# Design review of a minibinder against a bacterial DUF1918 domain-containing protein

The target is a bacterial DUF1918 domain-containing protein.

Target sequence: MIPITGGIVRYRGKIGHQAARAAIVTADTRTLDPRGVEAGHVPALDSDGHVHLWVFTPGDSGGWAEYNVPPGDGHGQWSPQPTARPAG

Starting binder sequence: GEVRWDEKESPYSLEQVLRAVAAILGLKPRGRGAAVKAKILRSRRMRRFVIRFLRALADVAETLEAESEEERRSQEAMIAFFRAGADRLEAMQ

The predicted pose of the binder on its target:
Amino acid sequence: MIPITGGIVRYRGKIGHQAARAAIVTADTRTLDPRGVEAGHVPALDSDGHVHLWVFTPGDSGGWAEYNVPPGDGHGQWSPQPTARPAG
Amino acid sequence: GEVRWDEKESPYSLEQVLRAVAAILGLKPRGRGAAVKAKILRSRRMRRFVIRFLRALADVAETLEAESEEERRSQEAMIAFFRAGADRLEAMQ
Repeated sequence: MIPITGGIVRYRGKIGHQAARAAIVTADTRTLDPRGVEAGHVPALDSDGHVHLWVFTPGDSGGWAEYNVPPGDGHGQWSPQPTARPAG
Repeated sequence: GEVRWDEKESPYSLEQVLRAVAAILGLKPRGRGAAVKAKILRSRRMRRFVIRFLRALADVAETLEAESEEERRSQEAMIAFFRAGADRLEAMQ
């Protein structure tokens, strides 16, 4: 699966923040500007499956950024969000 | 749950909304991201597009399932951010 910037995904938190959370993709390999990476303004992405995210804090209007997040359902990973109407 | 490493702010600030929109549109922070932010501030047509985009994202987010109450509350926070961002941009008009 290839993530798309602007897409809504699930992010499962690292140790200490283990619950799944809503996140939005802020960059993927097609949208990340390589000049910004070269200049040190944003981290690189390790593969086509890695993304940058903004993750939303439960119950609060705040959040935080995560960078170079691998795909998967484990800690520190992103995965597709299930919908009320399954595709299959 | 409260996230201490991002204590400074609510995503309701205009600057945070503009940064999030620029990032979502896949634009660089210092190049096209800055230009998009400026265009949102100057162009009523661009603002109307972004408002509609944020509200569409909120509508999509309402269709998501959650595996836990924490995830549901995170989804609700995301929906609130998209809608508050749209409302704040609309108030500029």

All structures here are computer models, and every effect on binding is predicted from them rather than measured.

1. A84E changes a residue in the binder's helix 3 that has no steady target contact. The result is a large predicted gain, and this variant becomes the running best. The glutamate makes no steady contact either, but the pose shifts: binder W5 gains packing and a backbone hydrogen bond with target T5, and binder E7 meets target T31. Binder P11 and I24 lose their contacts with target S61 and I24, respectively. The benefit appears indirect, and the contacts do not explain why the binder moves.

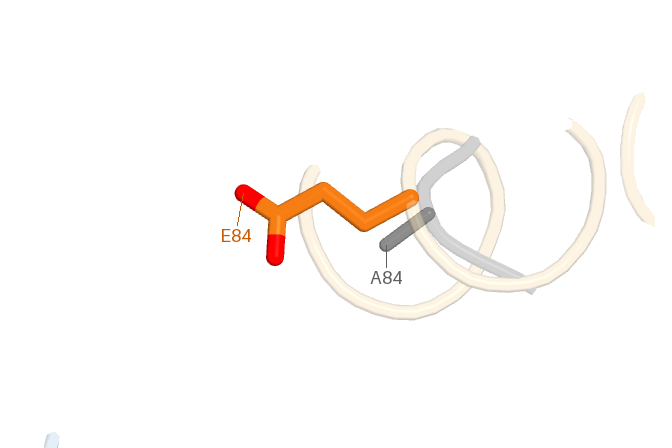
A84E is shown with the old side chain in gray and the new one in orange; target residues, blue elsewhere, are too distant to draw. Dashes in these pictures mark polar contacts in a single prediction; the text follows the consensus of the predictions, so the two can differ.

2. K28Y replaces a binder loop lysine that forms a backbone hydrogen bond with target D60. Predicted binding is much weaker than for the running best. The tyrosine only grazes target D33, and the shifted binder loses its contacts with target T5 and T31. Although the original bond uses the backbone, the side chain may influence whether the loop can sit in position to form it.

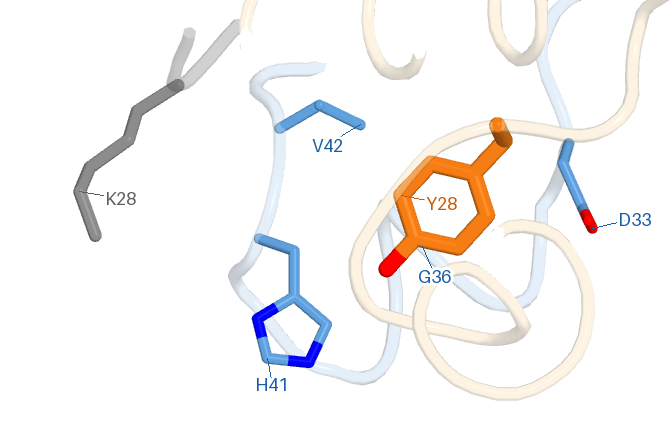
K28Y is shown near target D33, G36, H41 and V42, with the old binder laid onto the new pose.

3. R30E/T63R/S74N alters three binder sites. Loop residue R30 lies against target S61 and W64 and bonds to G63; T63 in helix 2 pairs backbones with target A84; S74 in helix 3 touches target R21 and hydrogen-bonds to the backbones of A22 and F56. The predicted effect is strongly negative. In a shifted pose, binder R63 keeps its bond, but E30 has no steady contact and N74 lacks the serine's bonds. Positions 30 and 74 are the likelier causes, though neither is isolated.

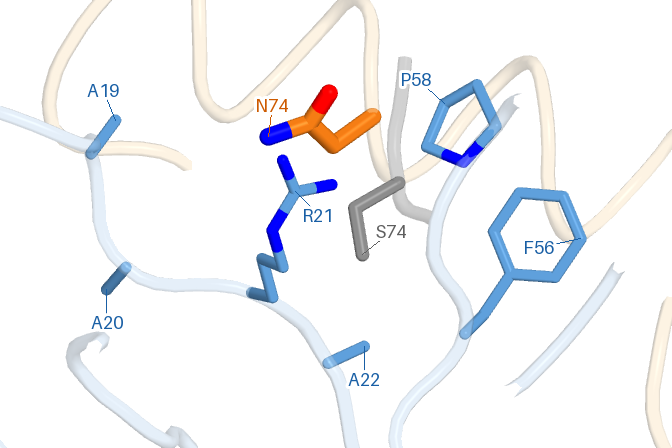
S74N is shown among target A19, A20, R21, A22, F56 and P58.

4. W5F/T63S/L64F changes binder residues that touch target T5, A84 and Q81, respectively, the first two through backbone hydrogen bonds. Predicted affinity is far lower. Binder S63 retains its bond and F64 reaches target I8, Q81 and T83, but F5 loses its hold on target T5. The added packing may be too little to offset the loosened N-terminal loop, although the three effects cannot be separated.

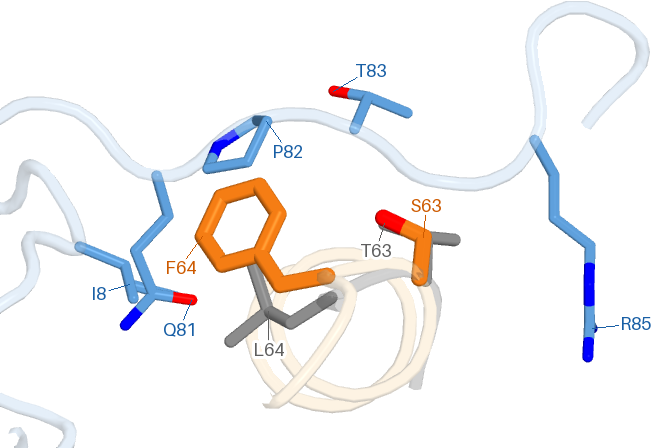
L64F and T63S appear beside target I8, Q81, P82, T83 and R85.

5. W5Y/E7Y/F82R replaces the binder loop residues resting on target T5 and T31, along with a helix 3 phenylalanine lying against target F56. This brings a large predicted loss. The variant cannot be placed reliably, so its contacts are unknown. Putting a charge into an aromatic contact is one plausible cost, but either tyrosine could also contribute.

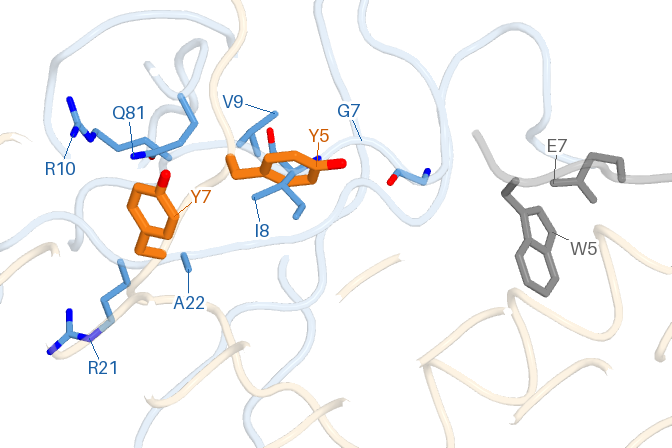
W5Y and E7Y are overlaid on the earlier pose, near target residues including G6, I8, R10, R21 and Q81.

6. E15K reverses the charge of a binder helix 1 residue that contacts target T26 and hydrogen-bonds to Y67. The mutation is predicted to be very harmful. The lysine finds no steady partner, and as the pose shifts, the backbone bond of binder W5 slips from target T5 to G6. Glutamate can accept a hydrogen bond from a tyrosine hydroxyl and lysine's side chain cannot, which may explain the loss.

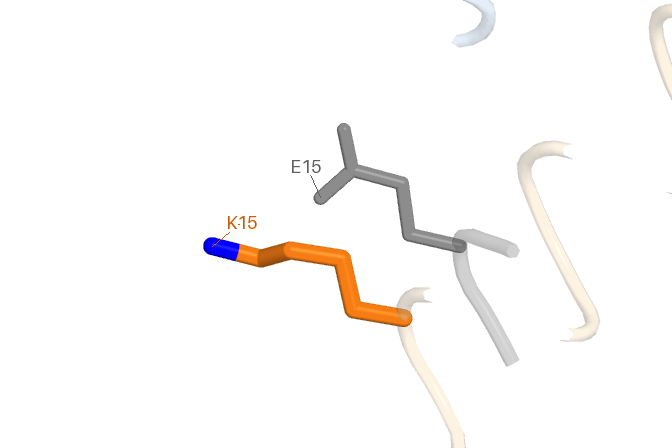
E15K is shown with the old binder laid onto the new pose and no target residue near enough to draw.

7. E2D/A61L/S74M changes binder E2, which rests on target I4, binder A61, which grazes target I8, and the serine bonded to target A22 and F56. Predicted binding is far weaker, and no dependable pose emerges. Methionine is bulkier than serine and lacks its hydroxyl, making it a suspect, but this trial cannot assign the blame.

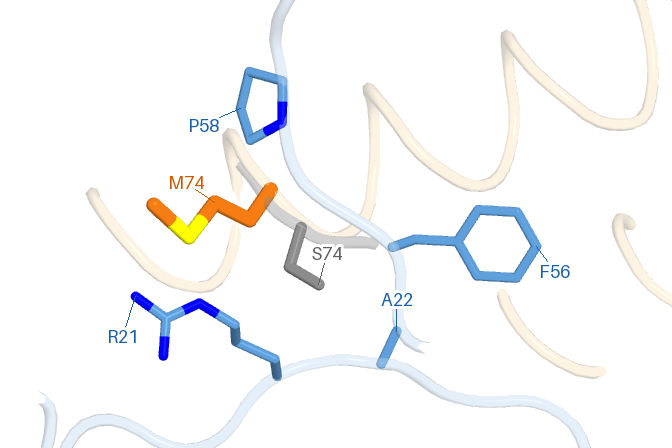
S74M is overlaid on the earlier pose beside target R21, A22, F56 and P58.

8. A61L alone enlarges the binder's helix 2 alanine at the edge of target I8. The predicted loss is large, so this mutation is costly even without its partners from trial 7. The leucine merely brushes target A22, while binder L14, E65 and S74 lose contacts with target T5, Q81 and R21, respectively. Its bulk probably disturbs the surrounding fit without adding useful packing.

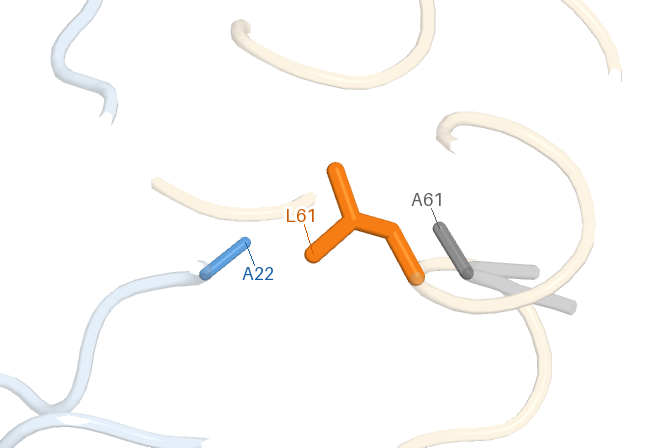
A61L is shown near target A22, with the old binder laid onto the new pose.

9. L14D/P29Q/E71F affects three parts of the binder. L14 in helix 1 sits against target T5, I24 and T26; loop residue P29 rests on target W54; E71 in helix 3 forms a salt bridge with target R10 and touches A20. Predicted affinity is much lower. Binder Q29 adds a hydrogen bond to target G63 and binder F71 packs broadly, but the salt bridge is gone and the aspartate retains only target T26. Losing both nonpolar packing and a charge pair probably outweighs the additions.

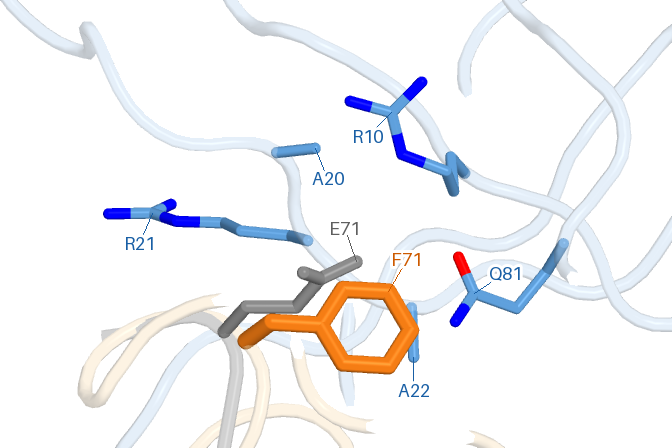
E71F is shown among target R10, A20, R21, A22 and Q81.

10. R4S shortens a residue in the binder's N-terminal loop that lies against target I4. It is predicted to be harmless but brings no clear gain, so the running best stays the A84E variant. The serine lightly touches target I4, T5 and G6, suggesting that the arginine's packing contributes little.

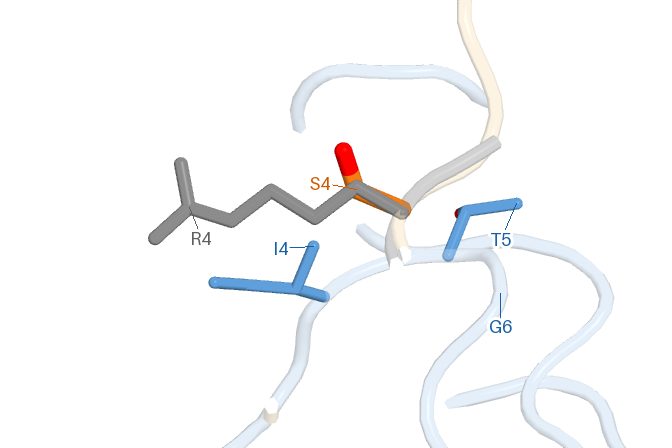
R4S appears alongside target I4, T5 and G6.

11. E71M replaces the binder glutamate paired with target R10, this time as a single mutation. The predicted effect is sharply negative. Methionine contacts target R10, A20, R21 and Q81, but the pose shifts and binder W5 and E7 lose their contacts with target T5 and T31. Together with trial 9, this suggests that nonpolar packing cannot substitute for a negative charge beside this arginine.

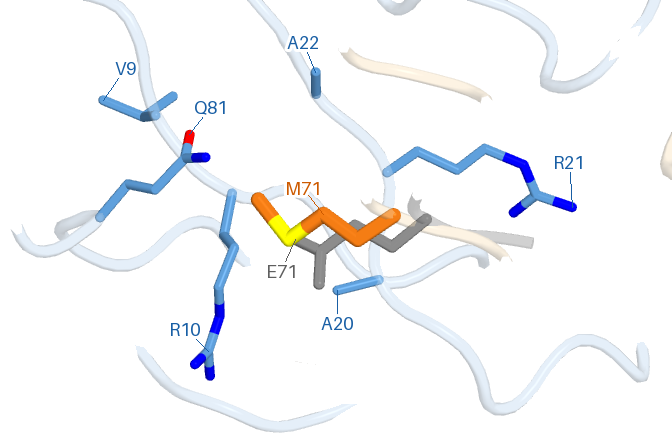
E71M is shown with target V9, R10, A20, R21, A22 and Q81.

12. R30K/I40V/E65P changes three binder loop residues. R30 contacts target S61, G63 and W64, while binder I40 has no steady partner. Binder E65 hydrogen-bonds through its backbone to target Q81 and P82 and lies against T83 and A84. Predicted binding is much weaker, with no trustworthy placement of the binder. Proline lacks a backbone NH and restricts the chain's shape, so it could disrupt that pairing, though the other mutations may matter too.

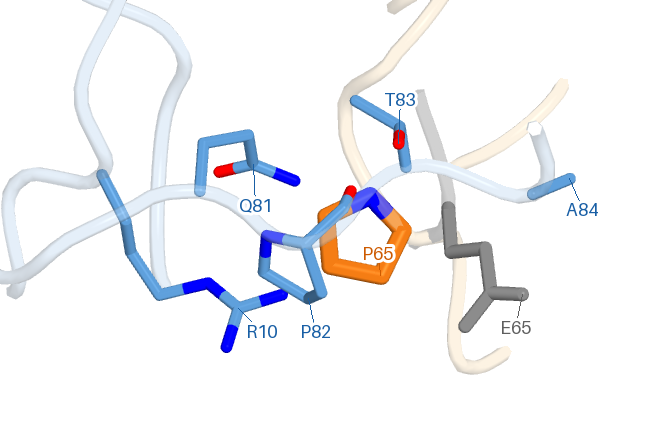
E65P is overlaid on the earlier pose near target R10, Q81, P82, T83 and A84.

13. L14K puts a positive charge in place of the binder leucine that covers target T5, I24 and T26. A large predicted loss follows. The binder adopts a different pose, with the lysine only skimming target T5 and T26. Both charged replacements at this position lose target I24, which points to a need for a nonpolar side chain.

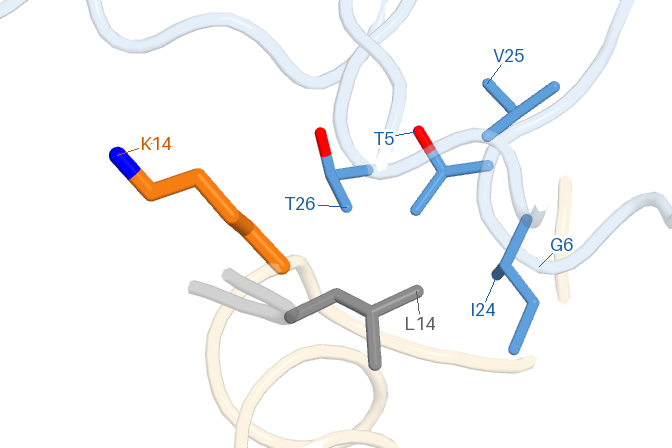
L14K is shown near target T5, G6, I24, V25 and T26.

14. L27D replaces a binder loop leucine lying against target D60 and G62. Predicted affinity is far lower than for the running best. The aspartate sits close to the like charge of target D60, and binder P29, R30 and F53 lose contacts with target W54, G63 and G6, respectively. Repulsion probably unsettles the loop.

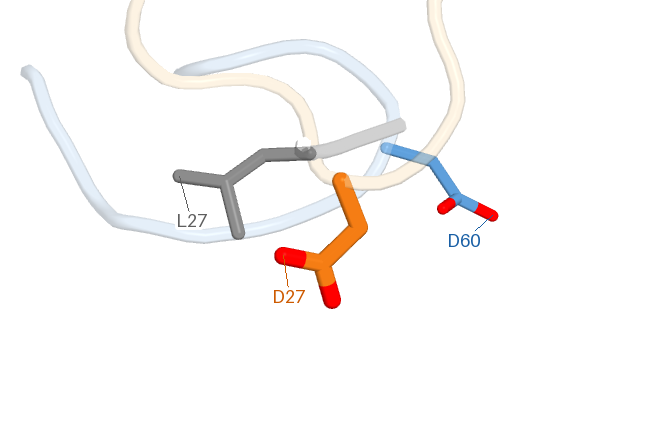
L27D is shown beside target D60, with the old binder laid onto the new pose.

15. E2R/K37P/E65L changes three binder loop residues: E2 touches target I4, K37 has no steady contact, and E65 runs along target Q81 to A84. Predicted binding is stronger, and all three mutations join A84E in the running best. Binder L65 keeps both backbone bonds and lies against target P82 and T83, while binder L64 gains target I8. Binder R2 only grazes the target, and P37 makes no steady contact. Leucine may suit the target's proline ring, or the new proline may stiffen its loop, but no mutation can be credited alone.

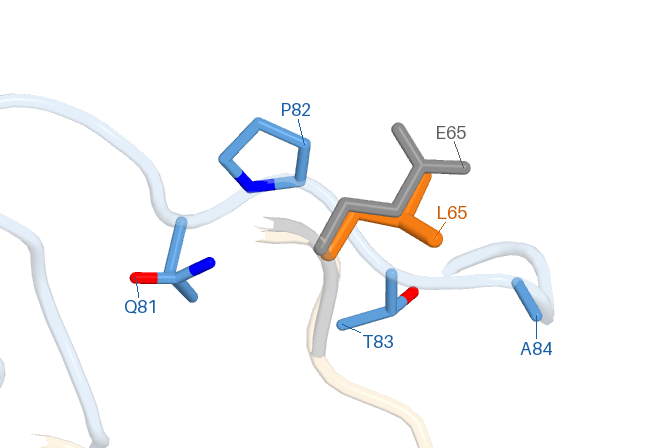
E65L is shown along target Q81, P82, T83 and A84.

16. S74D replaces the binder serine that touches target R21 and bonds to the backbones of A22 and F56. The mutation is predicted to be highly harmful and is not kept. The pose is too uncertain to reveal contacts. Despite the nearby arginine, aspartate may fit poorly in a site suited to a small hydroxyl, a reading consistent with the asparagine and methionine variants.

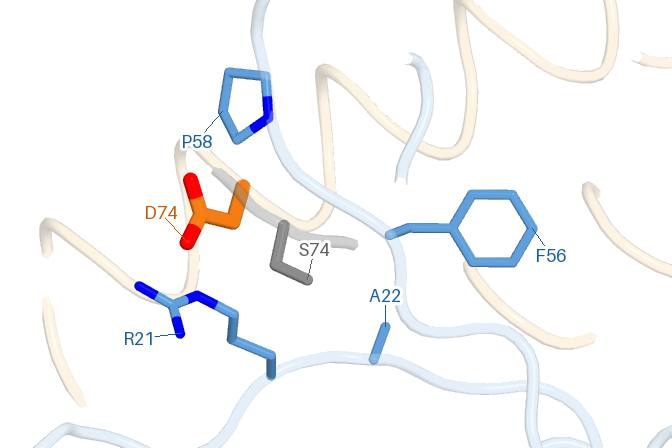
S74D is overlaid on the earlier pose beside target R21, A22, F56 and P58.

The best design overall comes from trial 15 and carries E2R/K37P/E65L/A84E. Its predicted binding is far stronger than that of the starting design, and its interface is modelled with confidence.

Final binder sequence: GRVRWDEKESPYSLEQVLRAVAAILGLKPRGRGAAVPAKILRSRRMRRFVIRFLRALADVAETLLAESEEERRSQEAMIAFFREGADRLEAMQ

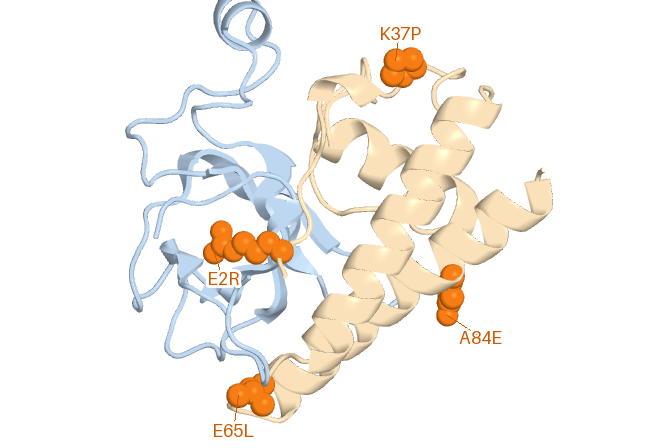
The final complex is shown with the target in pale blue, the binder in pale orange and the side chains that differ from the start as orange spheres.

The predictions favor a binder that covers the target's hydrophobic strand residues with nonpolar side chains. Binder L14, F53 and L57 meet target I24; binder L57, L64 and M78 meet target I8; binder M78, F81 and F82 meet target F56; and binder L18 and P29 meet target W54. Of these, only L14 is tested by a single mutation. Around this surface, the favored polar residues are binder E71 for target R10, binder E15 for target Y67, and the small binder S74 for the backbones of target A22 and F56. Binder E67 and E70 add modelled salt bridges to the target's arginines, though neither is varied.

The predictions also favor keeping the backbone bonds from binder positions 5, 28, 30, 63 and 65 to target T5, D60, G63, A84 and P82, respectively. On the binder, they argue against charge at 14, lysine at 15, an acid at 27, tyrosine at 28, added bulk at 61 or 74, and a nonpolar residue at 71. Position 4 tolerates serine, leucine at 65 preserves the backbone pairing, and glutamate at 84 is favored even without a steady target contact.